Q: What is the target?

A: A bacterial protein containing an integrase catalytic domain. The site combines helical residues, including Arg112 and Phe134, with a loop running through Asp137, Arg138, Pro139 and Trp145.

Q: The target sequence is: METRLTVGHWEGDLINGAHGTGNLATEVERCTRFTLVGHTKTKEAPEVTRKMCALFKTLPPKARLSTTLDNGKEFAHHEDLALGAGIDVFFAHPYHSWERGTNENTNGLIRRLYPKKSSFAGIGKAELKRIDVFLNDRPRKCLGWSTPREKMTAFLGYAP

The starting minibinder is: MSIEEKTIKKVKKIMKEVPKLEKKYGKKGETVIYLEKLKEKYKKFWIVLDEAEEEAEKKGEELSEKFTKFNLELADEFYEKLKKAEKKI

Structure prediction before any mutation:
Amino acid sequence: METRLTVGHWEGDLINGAHGTGNLATEVERCTRFTLVGHTKTKEAPEVTRKMCALFKTLPPKARLSTTLDNGKEFAHHEDLALGAGIDVFFAHPYHSWERGTNENTNGLIRRLYPKKSSFAGIGKAELKRIDVFLNDRPRKCLGWSTPREKMTAFLGYAP
Amino acid sequence: MSIEEKTIKKVKKIMKEVPKLEKKYGKKGETVIYLEKLKEKYKKFWIVLDEAEEEAEKKGEELSEKFTKFNLELADEFYEKLKKAEKKI
């Protein structure tokens, strides 16, 4: 039986900044909307993979069961991601939308902070913390106005 | 009034309530109640912003970058007050 209460299933993405300024690697947990965000300088698969591994390693194994990626070239090293993060990796089928009504908001929220063509060159630790607060400590209508961090905290038993 | 003007008015009203909560509960050592009330206002703050975004989408309008920046700066300020209150518990 599949339930929407099972924490540990993520959707990964890479959001591009202005040309040559880097990217945001994101992983959004489907139940809680809790989001891991990191910065990459390039779209190269080894760098994106290492970043996503590092992000997932901030969580215990019970919270990182699977992630679903698109078929982008930046995810060509998915076997290294699976091994390095101890997580099952799935790929979305072309032209199949993954649950867009609940998940598409995260990219839209990031674009409110960083409109299209924004430079990501200046995204350091302080900026990543601001993004984390904006996404994870924002009450969300789809969560009954709880925050993603509160929902993940209820699962983990501590605030991530 | 525009979506942005209505929303800023509501947001400023919420922000004016925060010092009143601090005086009534925070400075009197009722820290748990203060945090609870502060969290309620933080939730209302985000409800107001989400409503503005929904209204803009319905009307096919875009909210300006100036509006977004203003409210994100207030959100940062509000969040810092929440964290400060949490440290006292």

How should I read the comparisons?

A: All structures and binding changes come from a model's predictions, not from measurement. Each candidate is compared with its parent, the best design so far. Residues numbered below 90 are the binder's, and those above 100 are the target's.

Q: On binder helix 2, Trp46 lies against Arg138 and Pro139, and Glu54 pairs with Lys141. On helix 3, Asp76 pairs with Arg130. True or false: Trp46Gln+Glu54Gln+Asp76Asn changes binding very little.

A: False; predicted binding deteriorates sharply, and no reliable complex emerges. Losing the ring, the negative charges or both could be responsible.

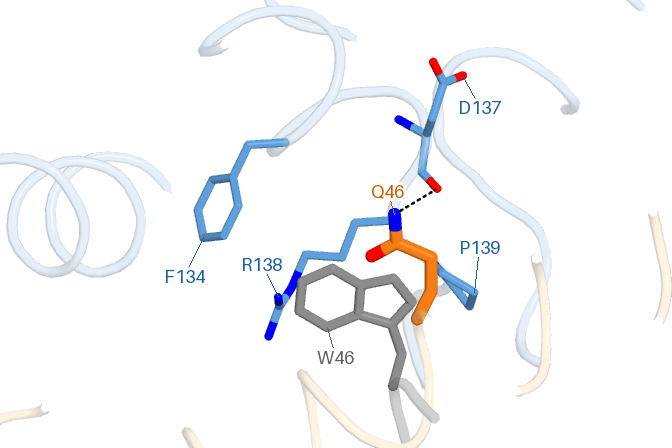
Trp46Gln near Phe134, Asp137, Arg138 and Pro139, with the old side chain gray, the new one orange and target residues blue. The close-ups each come from a single predicted structure, whose polar contacts are dashed; the text follows the consensus of the predictions, so the two can differ.

Q: What is expected of Trp46Tyr alone, at that same contact?

A: Likely improved binding, making this the parent. Tyrosine still rests on Arg138 and Pro139, so its smaller ring may simply fit them better.

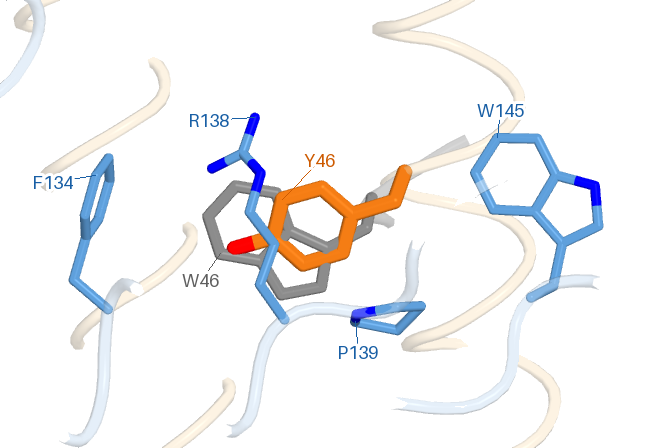
Trp46Tyr beside Phe134, Arg138, Pro139 and Trp145.

Q: Asn71, on helix 3, has no lasting target contact. Does Asn71Ala improve the interface?

A: No, predicted binding is about the same, and the parent stays. Alanine makes no steady contact either, which probably explains the indifference.

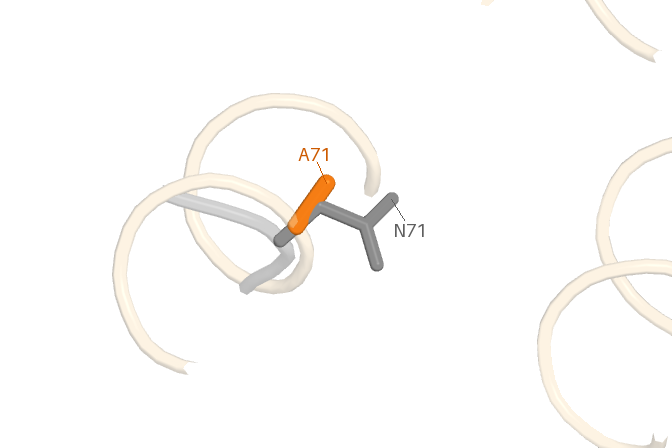
Asn71Ala, with no target residue near enough to draw.

Q: Lys43, on helix 2, leans on Trp145. True or false: Lys43Phe makes little difference.

A: False; modelled binding is far worse, with no dependable placement. A rigid ring may suit this spot less than a flexible, positively charged chain.

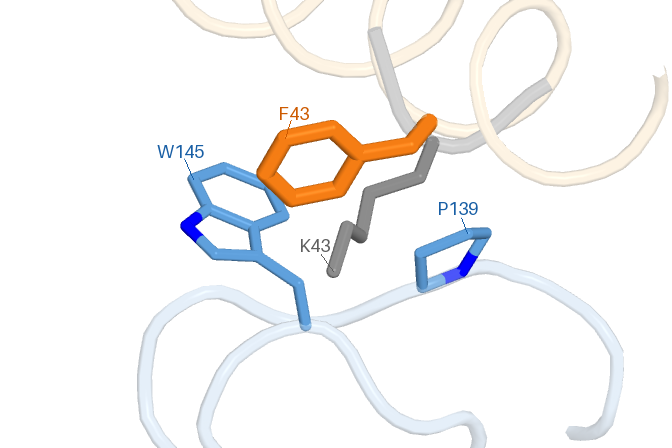
Lys43Phe near Pro139 and Trp145.

Q: Tyr46 covers Arg138 and Pro139. What is the forecast for Tyr46Met?

A: Binding is likely much impaired, and the docking becomes uncertain. Hydrophobicity alone seems insufficient where a flat ring can lie against arginine and proline.

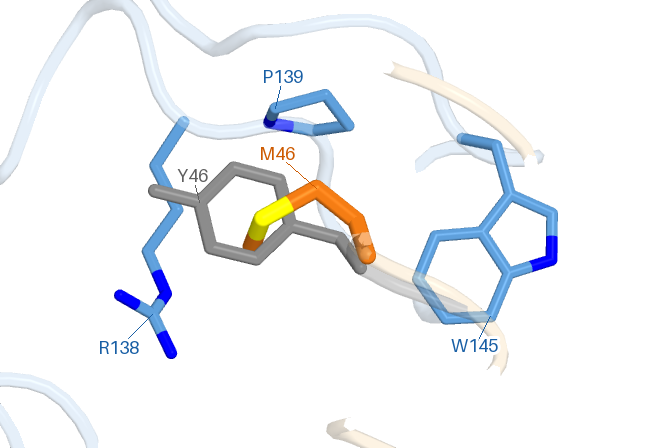
Tyr46Met laid onto the parent's pose, near Arg138, Pro139 and Trp145.

Q: On helix 2, Tyr42 touches Pro139 and hydrogen-bonds to Asp137's backbone. Lys43 and Asp50 touch Trp145, and Asp50 also pairs with Lys141. Does Tyr42His+Lys43Ser+Asp50Asn improve the fit?

A: No, predicted binding worsens greatly. His42 keeps Pro139 but loses the hydrogen bond, Ser43 only grazes the loop, and Asn50 keeps Trp145 without the salt bridge. Tyr79's hydrogen bond to Asp137 also disappears. The polar losses probably add up.

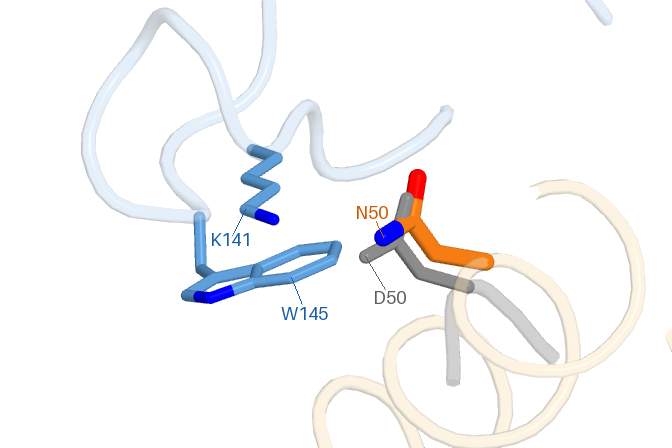
Asp50Asn beside Lys141 and Trp145.

Q: Ile47, on helix 2, sits against Trp145. True or false: Ile47Val changes binding very little.

A: True, as modelled, so the parent stays. Valine still reaches Trp145, suggesting that isoleucine's extra carbon contributes little.

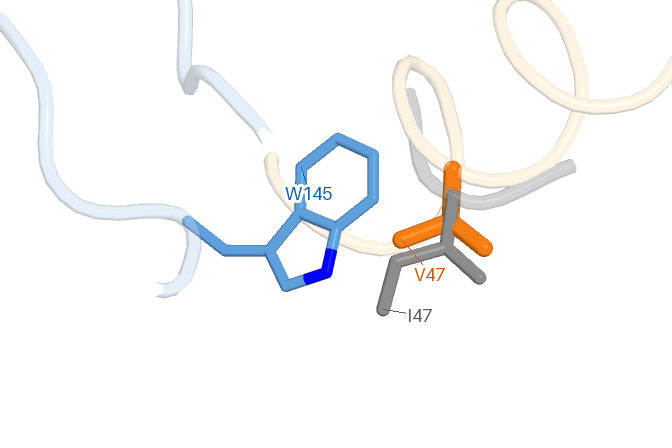
Ile47Val next to Trp145.

Q: Tyr46 rests on Arg138 and Pro139. On helix 3, Leu72 meets Leu113 and Phe134, while Tyr79 touches Val133 and hydrogen-bonds to Asp137. What is expected of Tyr46Leu+Leu72Ser+Tyr79Ala?

A: Likely far weaker binding, without a trustworthy complex. Both helices give up packing surface, a plausible cause that cannot be pinned on one substitution.

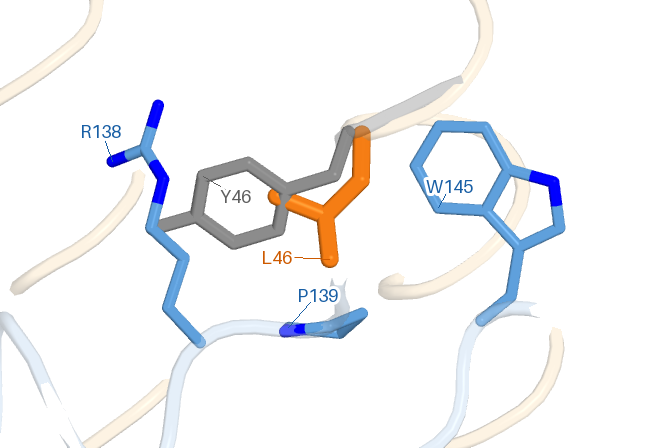
Tyr46Leu laid onto the parent's pose, near Arg138, Pro139 and Trp145.

Q: Lys43 and Asp50 both touch Trp145, with Asp50 paired to Lys141. Does Lys43Arg+Asp50Trp improve complementarity?

A: Yes, predicted binding improves, and both carry forward. Arg43 touches Pro139 as well as Trp145. Trp50 hydrogen-bonds to Asn103 and lies against Glu104, Lys141 and Trp145. The broader packing may outweigh Lys141's lost salt bridges to Asp50 and Glu54, though neither substitution is isolated.

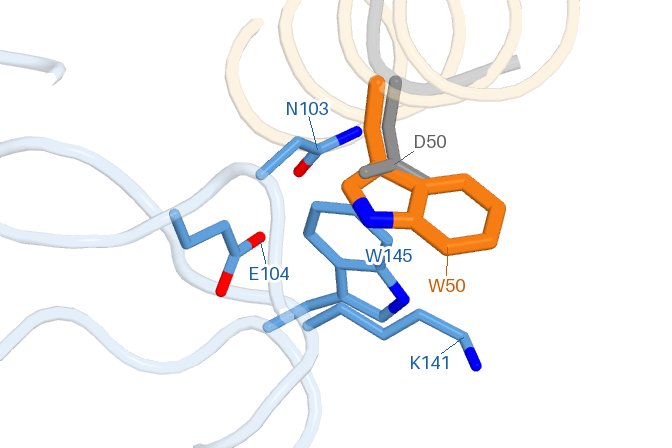
Asp50Trp among Asn103, Glu104, Lys141 and Trp145.

Q: Ile47 contacts Trp145, Glu54 now just brushes Asn103, and Leu72 meets Leu113 and Phe134. True or false: Ile47Phe+Glu54Lys+Leu72Tyr has little effect.

A: False; computed binding falls steeply, and the binder has no convincing placement. The rings may crowd the interface, or the charge reversal may be unwelcome near Lys141.

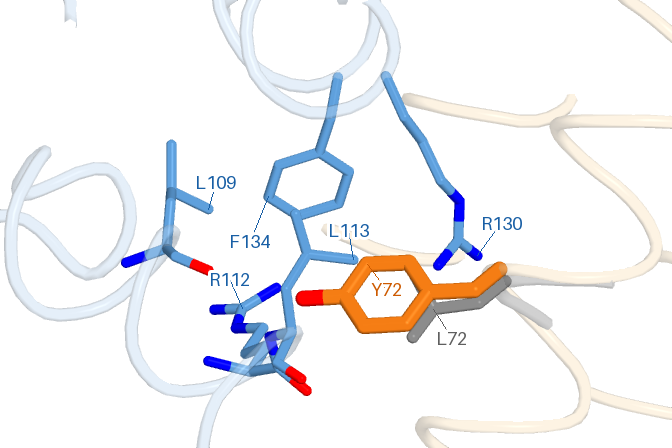
Leu72Tyr laid onto the parent's pose, near Arg112, Leu113, Arg130 and Phe134.

Q: Asp76 forms a salt bridge with Arg130. What is the outlook for Asp76Thr?

A: Binding is likely impaired. Thr76 has no steady contact, and Trp50 loses its hydrogen bond to Asn103. In this pose, the charge pair apparently helps seat the binder.

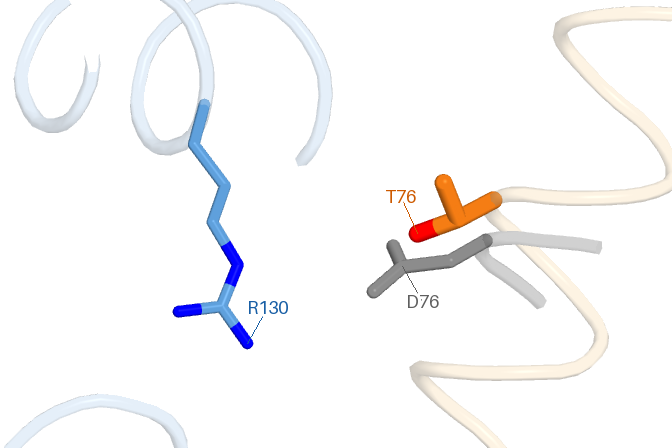
Asp76Thr near Arg130.

Q: Arg43 touches Pro139 and Trp145, Glu57 on helix 2 skims Asn103, and Tyr79 engages Val133 and Asp137. Does Arg43Leu+Glu57Arg+Tyr79Leu improve the fit?

A: No, predicted binding is much worse. Leu43 keeps only Trp145, Arg57 skims Gly101 through Asn103, and Leu79 scarcely reaches its partners, losing the hydrogen bond. Trp50 gains packing against Asn103, but that seemingly cannot offset the thinner contacts elsewhere.

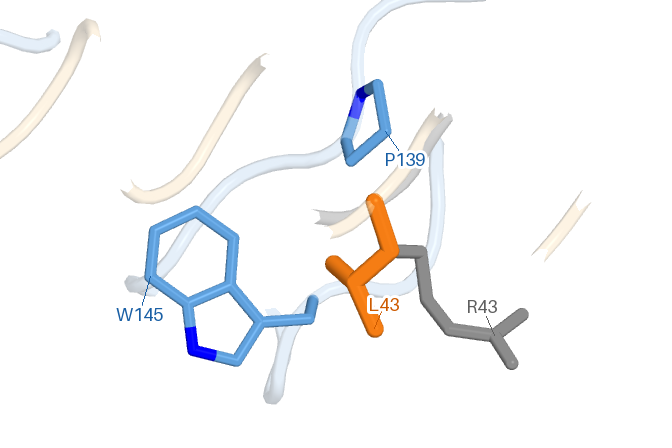
Arg43Leu beside Pro139 and Trp145.

Q: On helix 2, Glu36 has no steady partner, Trp50 spans Asn103, Glu104, Lys141 and Trp145, and Glu53 touches Asn103 and pairs with Arg112. True or false: Glu36Arg+Trp50Asp+Glu53Trp changes little.

A: False; modelled binding deteriorates greatly. Arg36 finds no partner, Asp50 pairs with Arg112 and Arg138, and Trp53 lies on Arg112. Lys39 gains a salt bridge to Glu150, while Arg43 leaves Pro139. These contacts do not readily explain so large a drop.

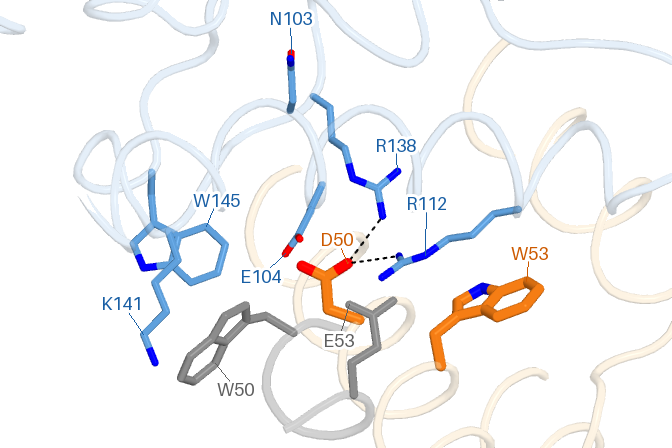
Trp50Asp and Glu53Trp near Asn103, Arg112, Arg138 and Trp145.

Q: Tyr42 engages Pro139 and Asp137's backbone, Ile47 touches Trp145, and Glu53 pairs with Arg112. What is expected of Tyr42Val+Ile47Leu+Glu53Lys?

A: Likely much poorer binding, with no reliable docking. Valine's side chain cannot hydrogen-bond, and lysine may be repelled by Arg112; either could matter.

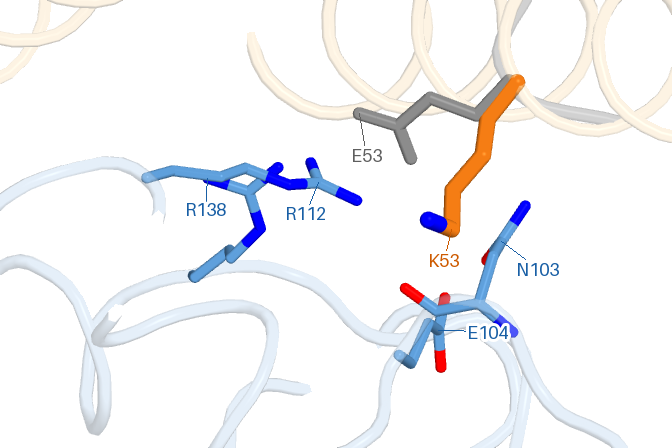
Glu53Lys laid onto the parent's pose, near Asn103, Glu104, Arg112 and Arg138.

Q: Tyr42 holds Asp137 and Pro139, Leu72 meets Leu113 and Phe134, and Asp76 pairs with Arg130. Does Tyr42Leu+Leu72Lys+Asp76Gly improve the interface?

A: No, predicted binding worsens severely, leaving the pose uncertain. Possible causes include the loss of polar anchors, a charge on a hydrophobic patch, and glycine loosening helix 3.

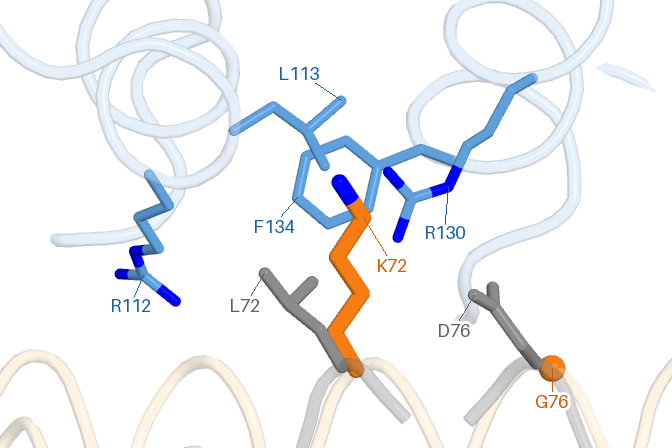
Leu72Lys and Asp76Gly laid onto the parent's pose, near Leu113, Arg130 and Phe134.

Q: Tyr42 engages Asp137 and Pro139, Trp50 spans Asn103, Glu104, Lys141 and Trp145, and Glu53 meets Asn103 and Arg112. True or false: Tyr42Arg+Trp50Asp+Glu53Phe changes binding very little.

A: False; predicted binding improves, giving a new parent in a shifted pose. Arg42 keeps tyrosine's contacts and adds a salt bridge to Glu150. Asp50 pairs with Arg112 and Arg138, and Phe53 lies on Arg112. Elsewhere, Lys39 pairs with Glu150, Glu57 pairs with Arg112, and Glu62 reaches Pro115, while Tyr79 loses its hydrogen bond.

Better charge matching may help. Yet Asp50 makes the same bridges in the much poorer Glu36Arg+Trp50Asp+Glu53Trp candidate, so they are not enough alone.

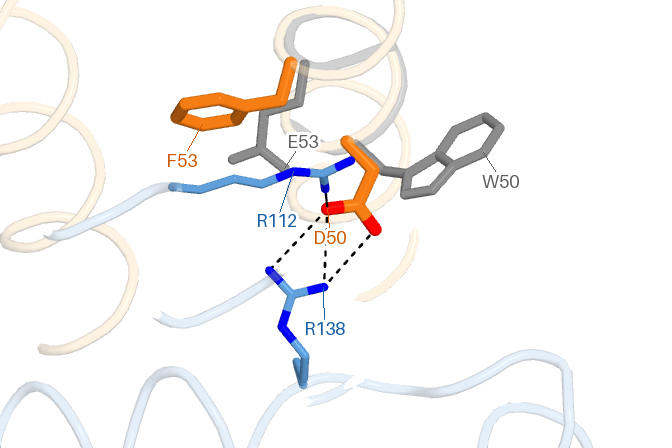
Trp50Asp and Glu53Phe near Arg112 and Arg138, with the old binder laid onto the new pose.

Q: Asp76 now only brushes Val133. What is the forecast for Asp76Ser?

A: Likely comparable binding, so the parent stays. Serine grazes Arg130 and Val133, and this pose has no salt bridge there to lose.

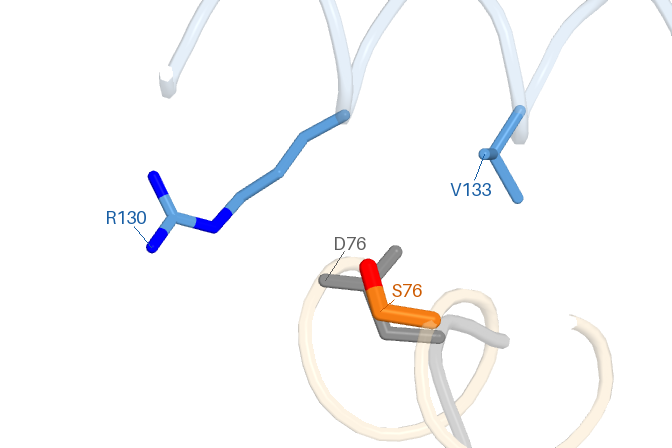
Asp76Ser near Arg130 and Val133.

Q: Glu61, in a binder loop, has no steady contact, and Asp76 brushes Val133. Does Glu61Ile+Asp76Thr improve complementarity?

A: No, predicted binding is essentially unchanged, and neither is kept. Ile61 stays uninvolved, while Thr76 skims Arg130 and Val133. Asp76Thr's earlier cost probably depended on the salt bridge in the earlier pose.

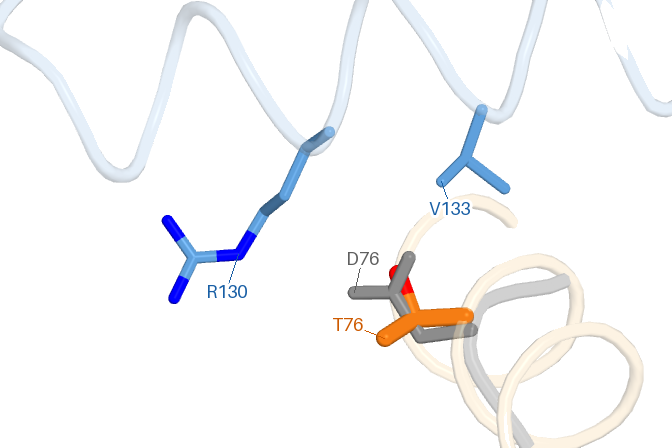
Asp76Thr near Arg130 and Val133.

Q: Which design is best overall?

A: The one carrying Tyr42Arg+Lys43Arg+Trp46Tyr+Glu53Phe, with position 50 back to its original aspartate. It is predicted to bind far better than the start, with a confidently modelled interface.

Its sequence is: MSIEEKTIKKVKKIMKEVPKLEKKYGKKGETVIYLEKLKEKRRKFYIVLDEAFEEAEKKGEELSEKFTKFNLELADEFYEKLKKAEKKI

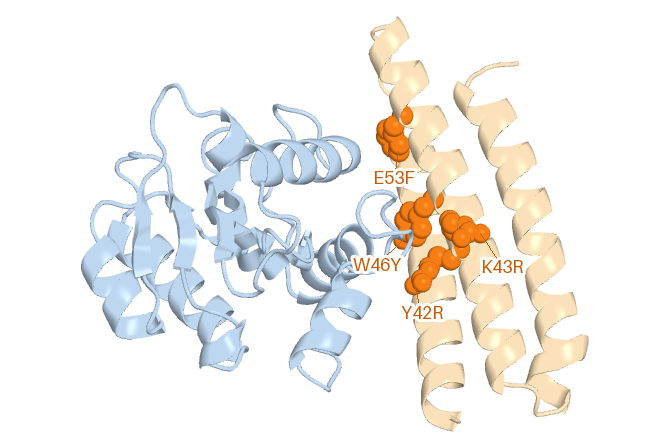
The final complex, with the target pale blue, the binder pale orange and side chains that differ from the start as orange spheres.

Q: What does this target want from a binder?

A: The predictions favor an aromatic ring at 46, with tyrosine the best tried, against Phe134, Arg138 and Pro139. Around it, they favor long, positive side chains: Arg43 over Pro139 and Trp145, Arg42 reaching Asp137's backbone and Glu150, and Lys39 also meeting Glu150. Isoleucine or valine serves at 47 against Trp145.

The target's Arg112 and Arg138 take Asp50, with Glu57 and Phe53 also engaging Arg112, though these are supported only in combination. On helix 3, Thr68 and Leu72 cover Leu113, Leu72 also meets Phe134, and Tyr79 lies on Val133 and Asp137. Positions 61 and 71 look tolerant, as does 76 once it no longer pairs with Arg130.

The predictions disfavor methionine at 46 and phenylalanine at 43. Less certainly, since these substitutions come in groups, they argue against short side chains at 42, lysine at 53, and replacing Leu72 or Tyr79.